Client: The target is the ribosome-associated translation inhibitor RaiA from Ignavibacteriota.

Target sequence: MIINVTARHFKAWPELHELVVDAANGFLKYNESITRTDIVLSEENDKFIEFTVHVNSHTFHGEATGADFDKALHGASDKIVAQLRKLKEKMTNHKGKDVPEFLG

Starting nanobody, numbered sequentially along the chain: QVQLQESGGGLVQAGGSLRLSCVASGRLSDSTVMVWFRQAPGKERKFVAAITPTHTAYAESVKGRFTISRDNAKNTVHLQMNSLKPEDTAVYYCHSRDWTKGPEYWGKGTQVTVSS

Consultant: Every structure and outcome here is a computed prediction, untested by experiment.

Client: For the first step, rate R97H in the nanobody as positive, negative or null for affinity.

Consultant: Strongly negative, the prediction says. The binder's Arg97, in CDR3, rests against target Trp13 and forms a salt bridge with target Glu15. Histidine is shorter and mostly neutral, and the variant has no reliable docking position, so the exact cause is unclear. The starting design remains the incumbent.

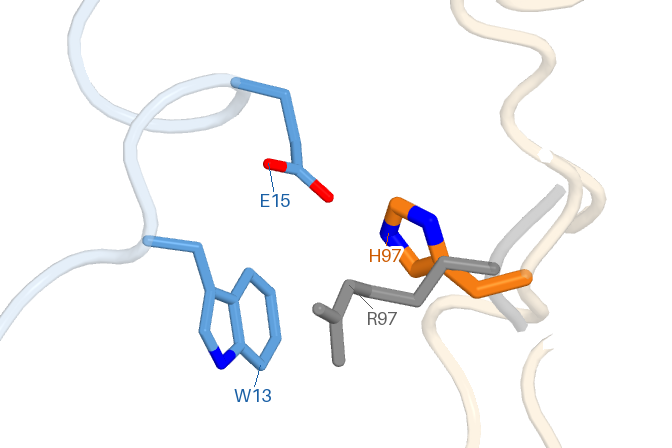
R97H laid onto the earlier pose near target Trp13 and Glu15, with the old side chain gray, the new one orange and target residues blue. The close-ups each come from a single predicted structure, whose polar contacts are dashed; the text goes by what most predictions agree on, which may be fewer bonds.

Client: Sort A57M into one of three bins: stronger binder, weaker binder or no change.

Consultant: A much weaker binder, as modelled. Our Ala57, in CDR2, nestles against Glu18, Leu19 and Asp22 on a target helix. With methionine the complex becomes uncertain, perhaps because a long side chain has no room there.

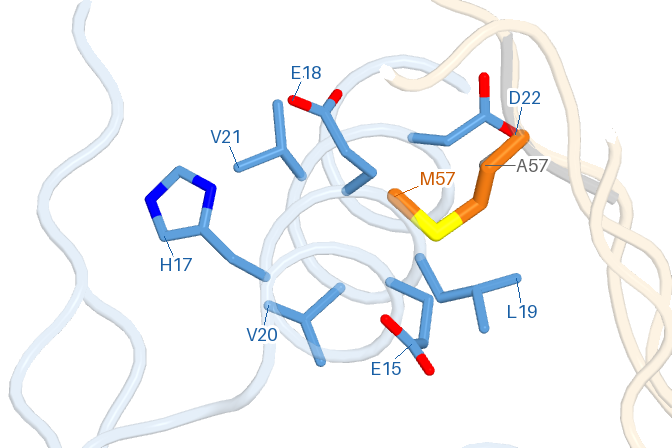
A57M laid onto the earlier pose, near target Glu18, Leu19 and Asp22.

Client: Does T56M/R97H hurt binding?

Consultant: Yes, it is predicted to hurt badly. Our Thr56, in CDR2, only grazes target Leu19 and Asp22, and the double mutant has no dependable placement. R97H alone does the same to this design, so we learn little about the methionine.

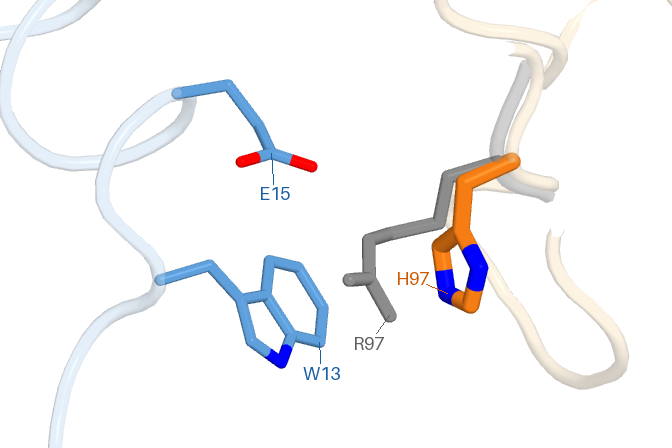
The R97H mutation of this pair laid onto the earlier pose, near target Trp13 and Glu15.

Client: How would you rate H55I/T56R for affinity?

Consultant: Very negative, most likely. Our His55, in CDR2, lies against Leu73 and His74 on a second target helix. The pair removes that ring and adds a long, charged neighbor, and no convincing complex emerges. This step cannot separate the two effects.

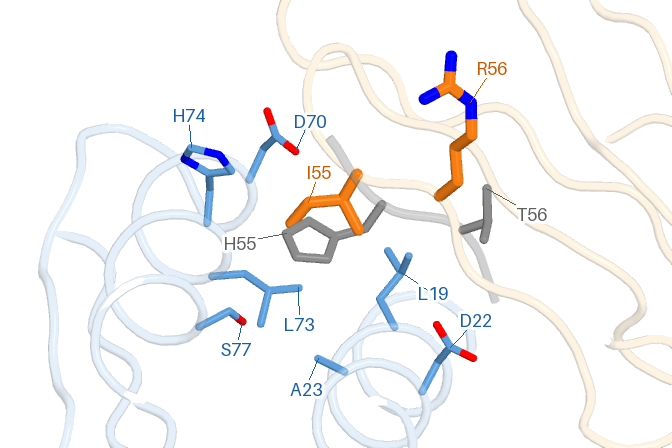
H55I/T56R, with target Leu19, Asp22, Leu73 and His74.

Client: Which bin does H55E go in?

Consultant: Predicted to be much weaker, with no trustworthy binding arrangement. Glutamate gives up the ring that meets target Leu73 and His74. It also brings negative charge near target Asp70, which may add repulsion.

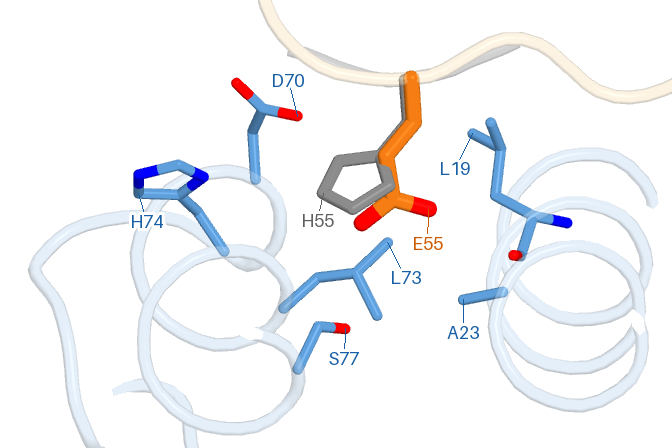
H55E laid onto the earlier pose, near target Asp70, Leu73 and His74.

Client: Does H55I by itself hurt binding?

Consultant: Yes, severely, according to the prediction, and again the docking is uncertain. It needs no help from T56R to do that. Since both a hydrophobic and an acidic replacement fare poorly, I infer that histidine's flat, polar ring particularly suits the surface by target Leu73 and His74.

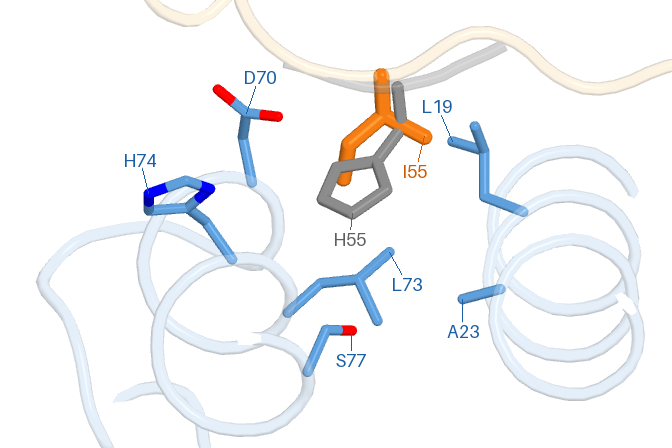
H55I, with target Asp70, Leu73 and His74.

Client: Is T52H positive, negative or null?

Consultant: Heavily negative for expected affinity. Our Thr52, in CDR2, touches target Leu19 and Asp70 and hydrogen-bonds to the latter. The histidine variant cannot be placed with confidence. A small hydroxyl-bearing side chain probably reaches that carboxylate where a ring will not fit.

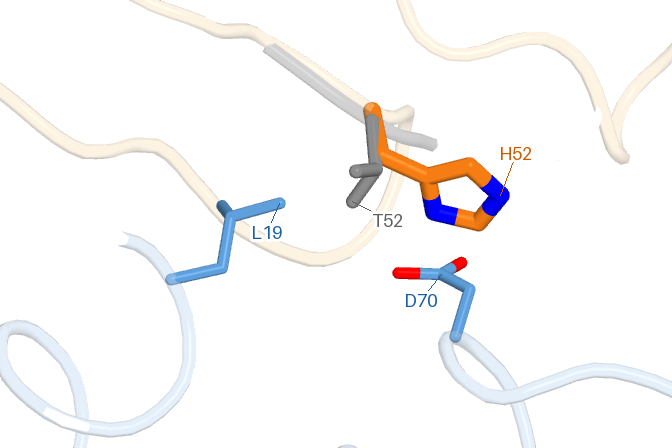
T52H laid onto the earlier pose, near target Leu19 and Asp70.

Client: Where would you sort T56S/Y58H?

Consultant: A far stronger binder, by prediction. Both mutations are at the edge of the interface in CDR2. Ser56 skims target Leu19 and Asp22, as the threonine does, while position 58 trades tyrosine's faint contact with target Asp22 for histidine's with target Glu18. Those contacts don't explain so large a gain, and neither mutation can take sole credit. This becomes the incumbent.

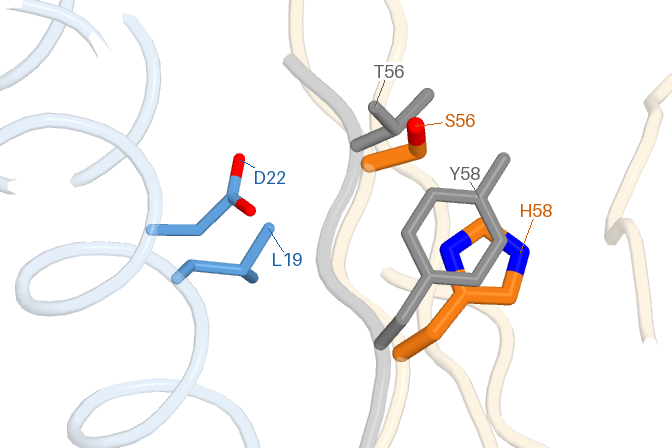
T56S/Y58H, with target Leu19 and Asp22.

Client: Does R97W hurt the new incumbent?

Consultant: Yes, predicted binding falls sharply, and no reliable complex forms. Tryptophan cannot keep arginine's salt bridge to target Glu15, and its broad double ring may be awkward to fit beside target Trp13.

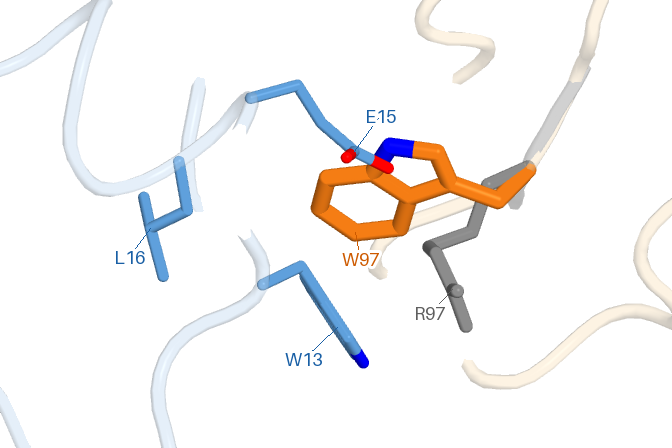
R97W laid onto the earlier pose, near target Trp13, Glu15 and Leu16.

Client: Rate T54G for affinity.

Consultant: Null, most likely. Our Thr54, in CDR2, touches and hydrogen-bonds to target Asp70. Glycine makes a hydrogen bond to it through the backbone, which may be why the side chain is dispensable. At target Asp68, our Trp99 gains a contact while our Ser31 loses its hydrogen bond. The incumbent stays.

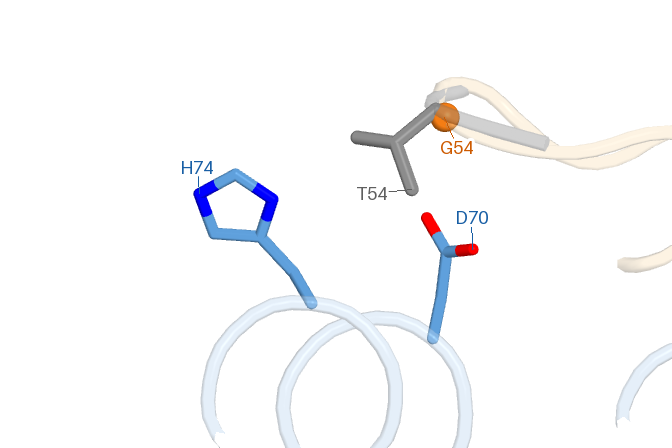
T54G, with target Asp70 and His74.

Client: Stronger, weaker or no change for S31P/A57V?

Consultant: Much weaker in the prediction, with the docking unresolved. Our Ser31, in CDR1, sits against target Asp68 and hydrogen-bonds to it. Proline has no hydrogen-bond donor and restricts the loop, while valine adds bulk against target Glu18, Leu19 and Asp22. Either could matter.

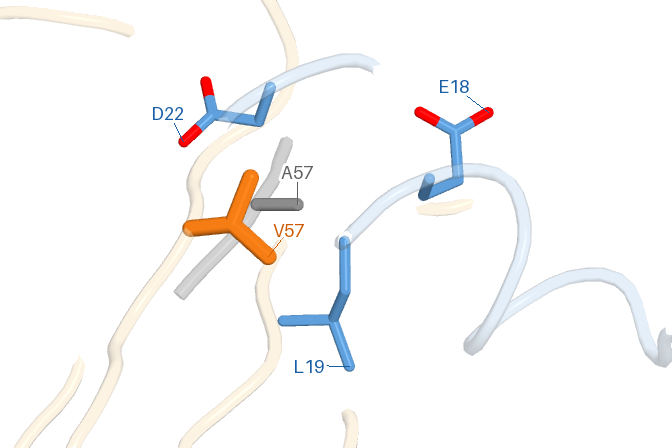
The A57V mutation of this pair, with target Glu18, Leu19 and Asp22.

Client: Does A57V/T100S hurt binding?

Consultant: No, modelled binding is essentially unchanged. Val57 keeps alanine's contacts with target Glu18, Leu19 and Asp22. In CDR3, Ser100 keeps threonine's contact with target Asp68 and adds a backbone hydrogen bond to target Lys47. Our His55 also reaches target Leu19, and our Trp99 target Glu15, with no net benefit. Valine can evidently fit, which casts suspicion on the proline in the previous step. Neither mutation is kept.

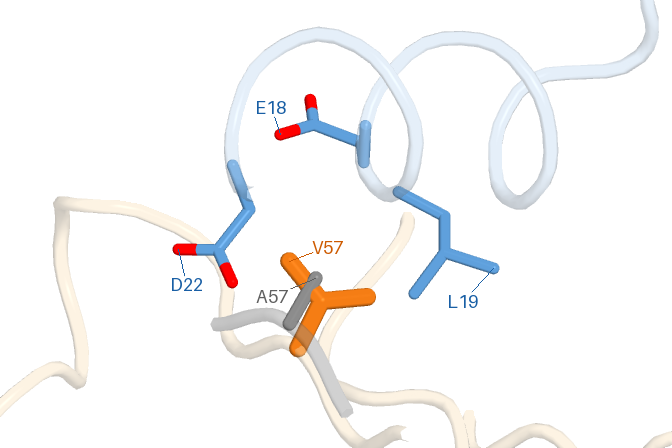
A57V as paired with T100S, with target Glu18, Leu19 and Asp22.

Client: What rating does P53L/T54S get?

Consultant: Null for predicted affinity. Position 53, in CDR2, only brushes target Asp70, whether it is proline or leucine. Ser54 hydrogen-bonds to that aspartate through both backbone and side chain, and our Trp99 picks up target Asp68. The polar link seems preserved without being improved, and the incumbent stands.

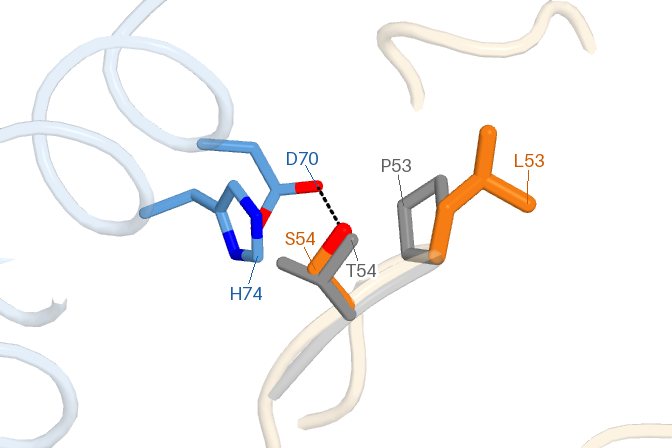
P53L/T54S, with target Asp70 and His74.

Client: Sort V35K/A57N.

Consultant: Expected to bind far more weakly. Our Val35, at the end of CDR1, lies against target Glu15. Lysine might seem a natural partner for that acid, but the variant finds no credible placement. Crowding there, or from asparagine against target Leu19, is plausible, and I cannot say which.

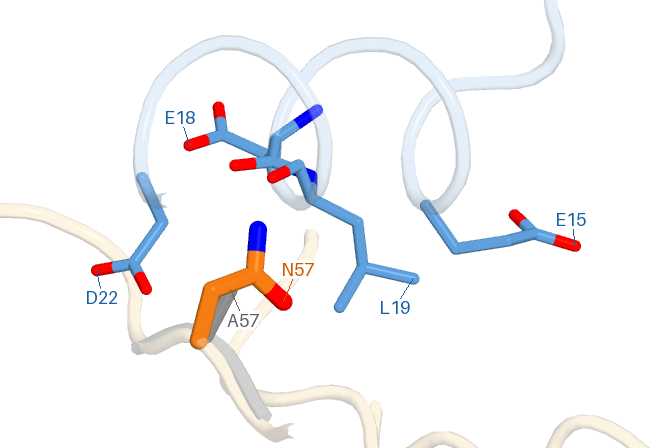
The A57N mutation of this pair laid onto the earlier pose, near target Glu18, Leu19 and Asp22.

Client: Does A57K hurt binding?

Consultant: Yes, the predicted loss is large, and the complex is poorly defined. Target Glu18 and Asp22 offer opposite charges, yet lysine fares like methionine. With alanine and valine both accommodated, this close approach to the helix appears to require a short side chain.

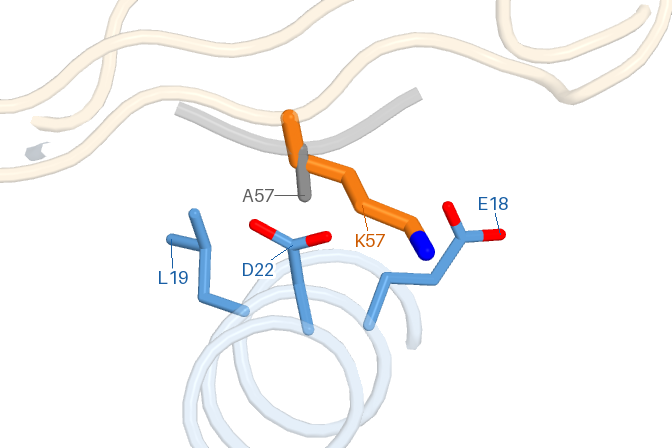
A57K, with target Glu18, Leu19 and Asp22.

Client: Rate T54Y/R97L.

Consultant: Negative, most likely, though the complex stays well defined. Tyr54 makes a backbone hydrogen bond to target Asp70 and leans on both it and target His74. Leu97 touches target Glu15 but gives up the salt bridge and the contact with target Trp13. Our Ser31 loses target Asp68 and our framework Phe47 loses target Glu15, while our His55 and Trp99 gain target Asp70 and Asp68, respectively. I suspect the leucine, but it is not tested alone.

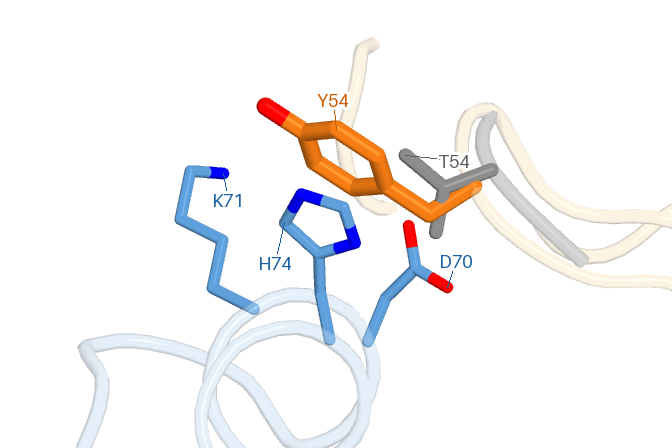
The T54Y mutation of this pair, with target Asp70, Lys71 and His74.

Client: Which bin for A50G?

Consultant: Much weaker, as computed. Our Ala50, in CDR2, lightly touches target Glu15 and Leu19, and glycine retains only the latter. Our Lys63 gains a salt bridge to target Asp22, and our His95 a hydrogen bond to target Glu15, so the contacts don't account for the drop. The methyl group may help hold the binder's local shape.

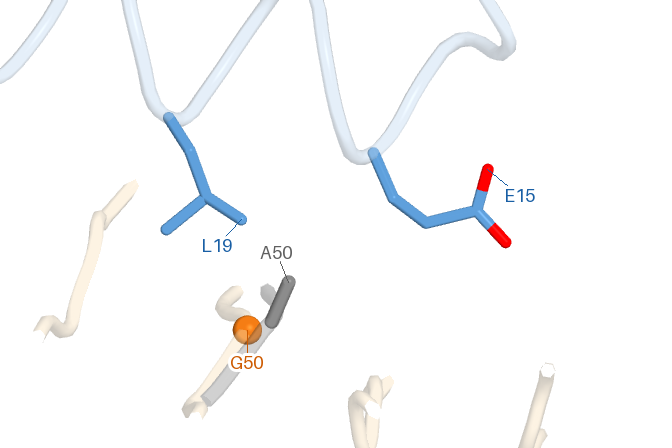
A50G, with target Glu15 and Leu19.

Client: Does R97H hurt binding when made on the incumbent carrying T56S/Y58H?

Consultant: No, here it is predicted to help. His97 keeps the contact with target Trp13, lies against target Glu15 and replaces the salt bridge with a hydrogen bond. Our Trp99 gains target Asp68 and loses target Asp70. So the positive charge seems unnecessary if both partners stay engaged. The same mutation does badly in the starting design, and the contacts don't show why the CDR2 background reverses that. This is the new incumbent.

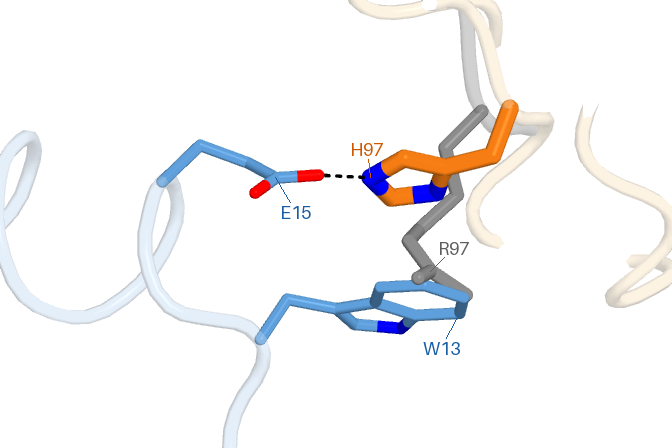
R97H, with target Trp13 and Glu15.

Client: And how do you rate T54L/S56M?

Consultant: Positive, most likely. Where Thr54 offers only a hydrogen bond to target Asp70, Leu54 bonds to it through the backbone and settles against both it and target His74. Met56, like the serine, just skims target Leu19 and Asp22, and our His55 gains contact with target Asp70. Leucine's extra packing is a plausible reason, though the pair shares the credit. Both are kept.

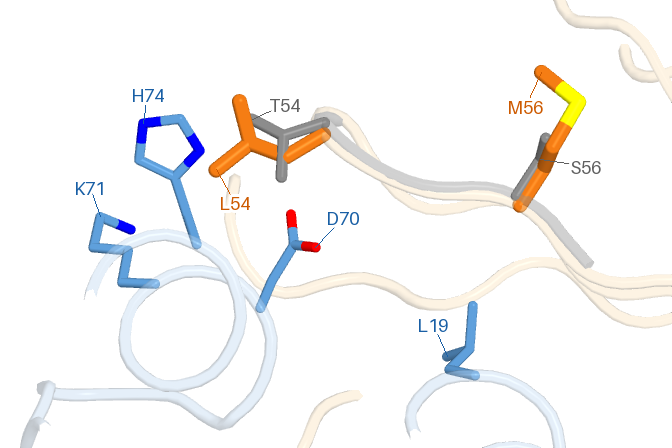
T54L/S56M, with target Leu19, Asp70, Lys71 and His74.

Client: Which design is best overall?

Consultant: That last one, carrying T54L/T56M/Y58H/R97H relative to the start. It is predicted to bind far better, with a confidently modelled interface. It even includes T56M/R97H, which fares so poorly without the other two mutations.

Final sequence: QVQLQESGGGLVQAGGSLRLSCVASGRLSDSTVMVWFRQAPGKERKFVAAITPLHMAHAESVKGRFTISRDNAKNTVHLQMNSLKPEDTAVYYCHSHDWTKGPEYWGKGTQVTVSS

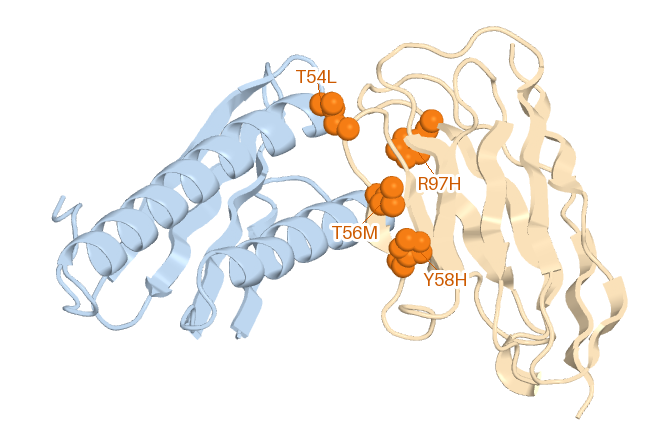
The final complex, with the target pale blue, the binder pale orange and side chains that differ from the start as orange spheres.

Client: What does this target want from a binder?

Consultant: The predictions favor a close fit to two helices and their neighboring loops. On one side, the binder's His97 meets target Trp13 and hydrogen-bonds to Glu15, supported by the binder's Val35 and Phe47. The binder's Trp99, never mutated here, spreads a large aromatic surface across target Trp13, Glu15, Leu16, Leu19, Asp68 and Phe69.

On the other side, target Asp70 takes hydrogen bonds from the binder's Thr52, His55 and backbone at 54, and target Asp68 takes one from the binder's Ser31. The predictions favor keeping the small hydroxyl at 52 and the histidine against target Leu73 and His74. Position 54 is permissive, with leucine adding packing. Position 57 needs a short side chain, and 50 is best left as alanine. Positions 56 and 58 make little contact, yet changing them together matters greatly.

They disfavor long side chains at 57, histidine at 52, isoleucine or glutamate at 55, glycine at 50, tryptophan at 97 and, less certainly, leucine at 97 and proline at 31. Although the site is acidic, no variant adding lysine or arginine improves predicted binding. Fit appears to count for more than charge, and a mutation that fails in one background can be worth retrying in another.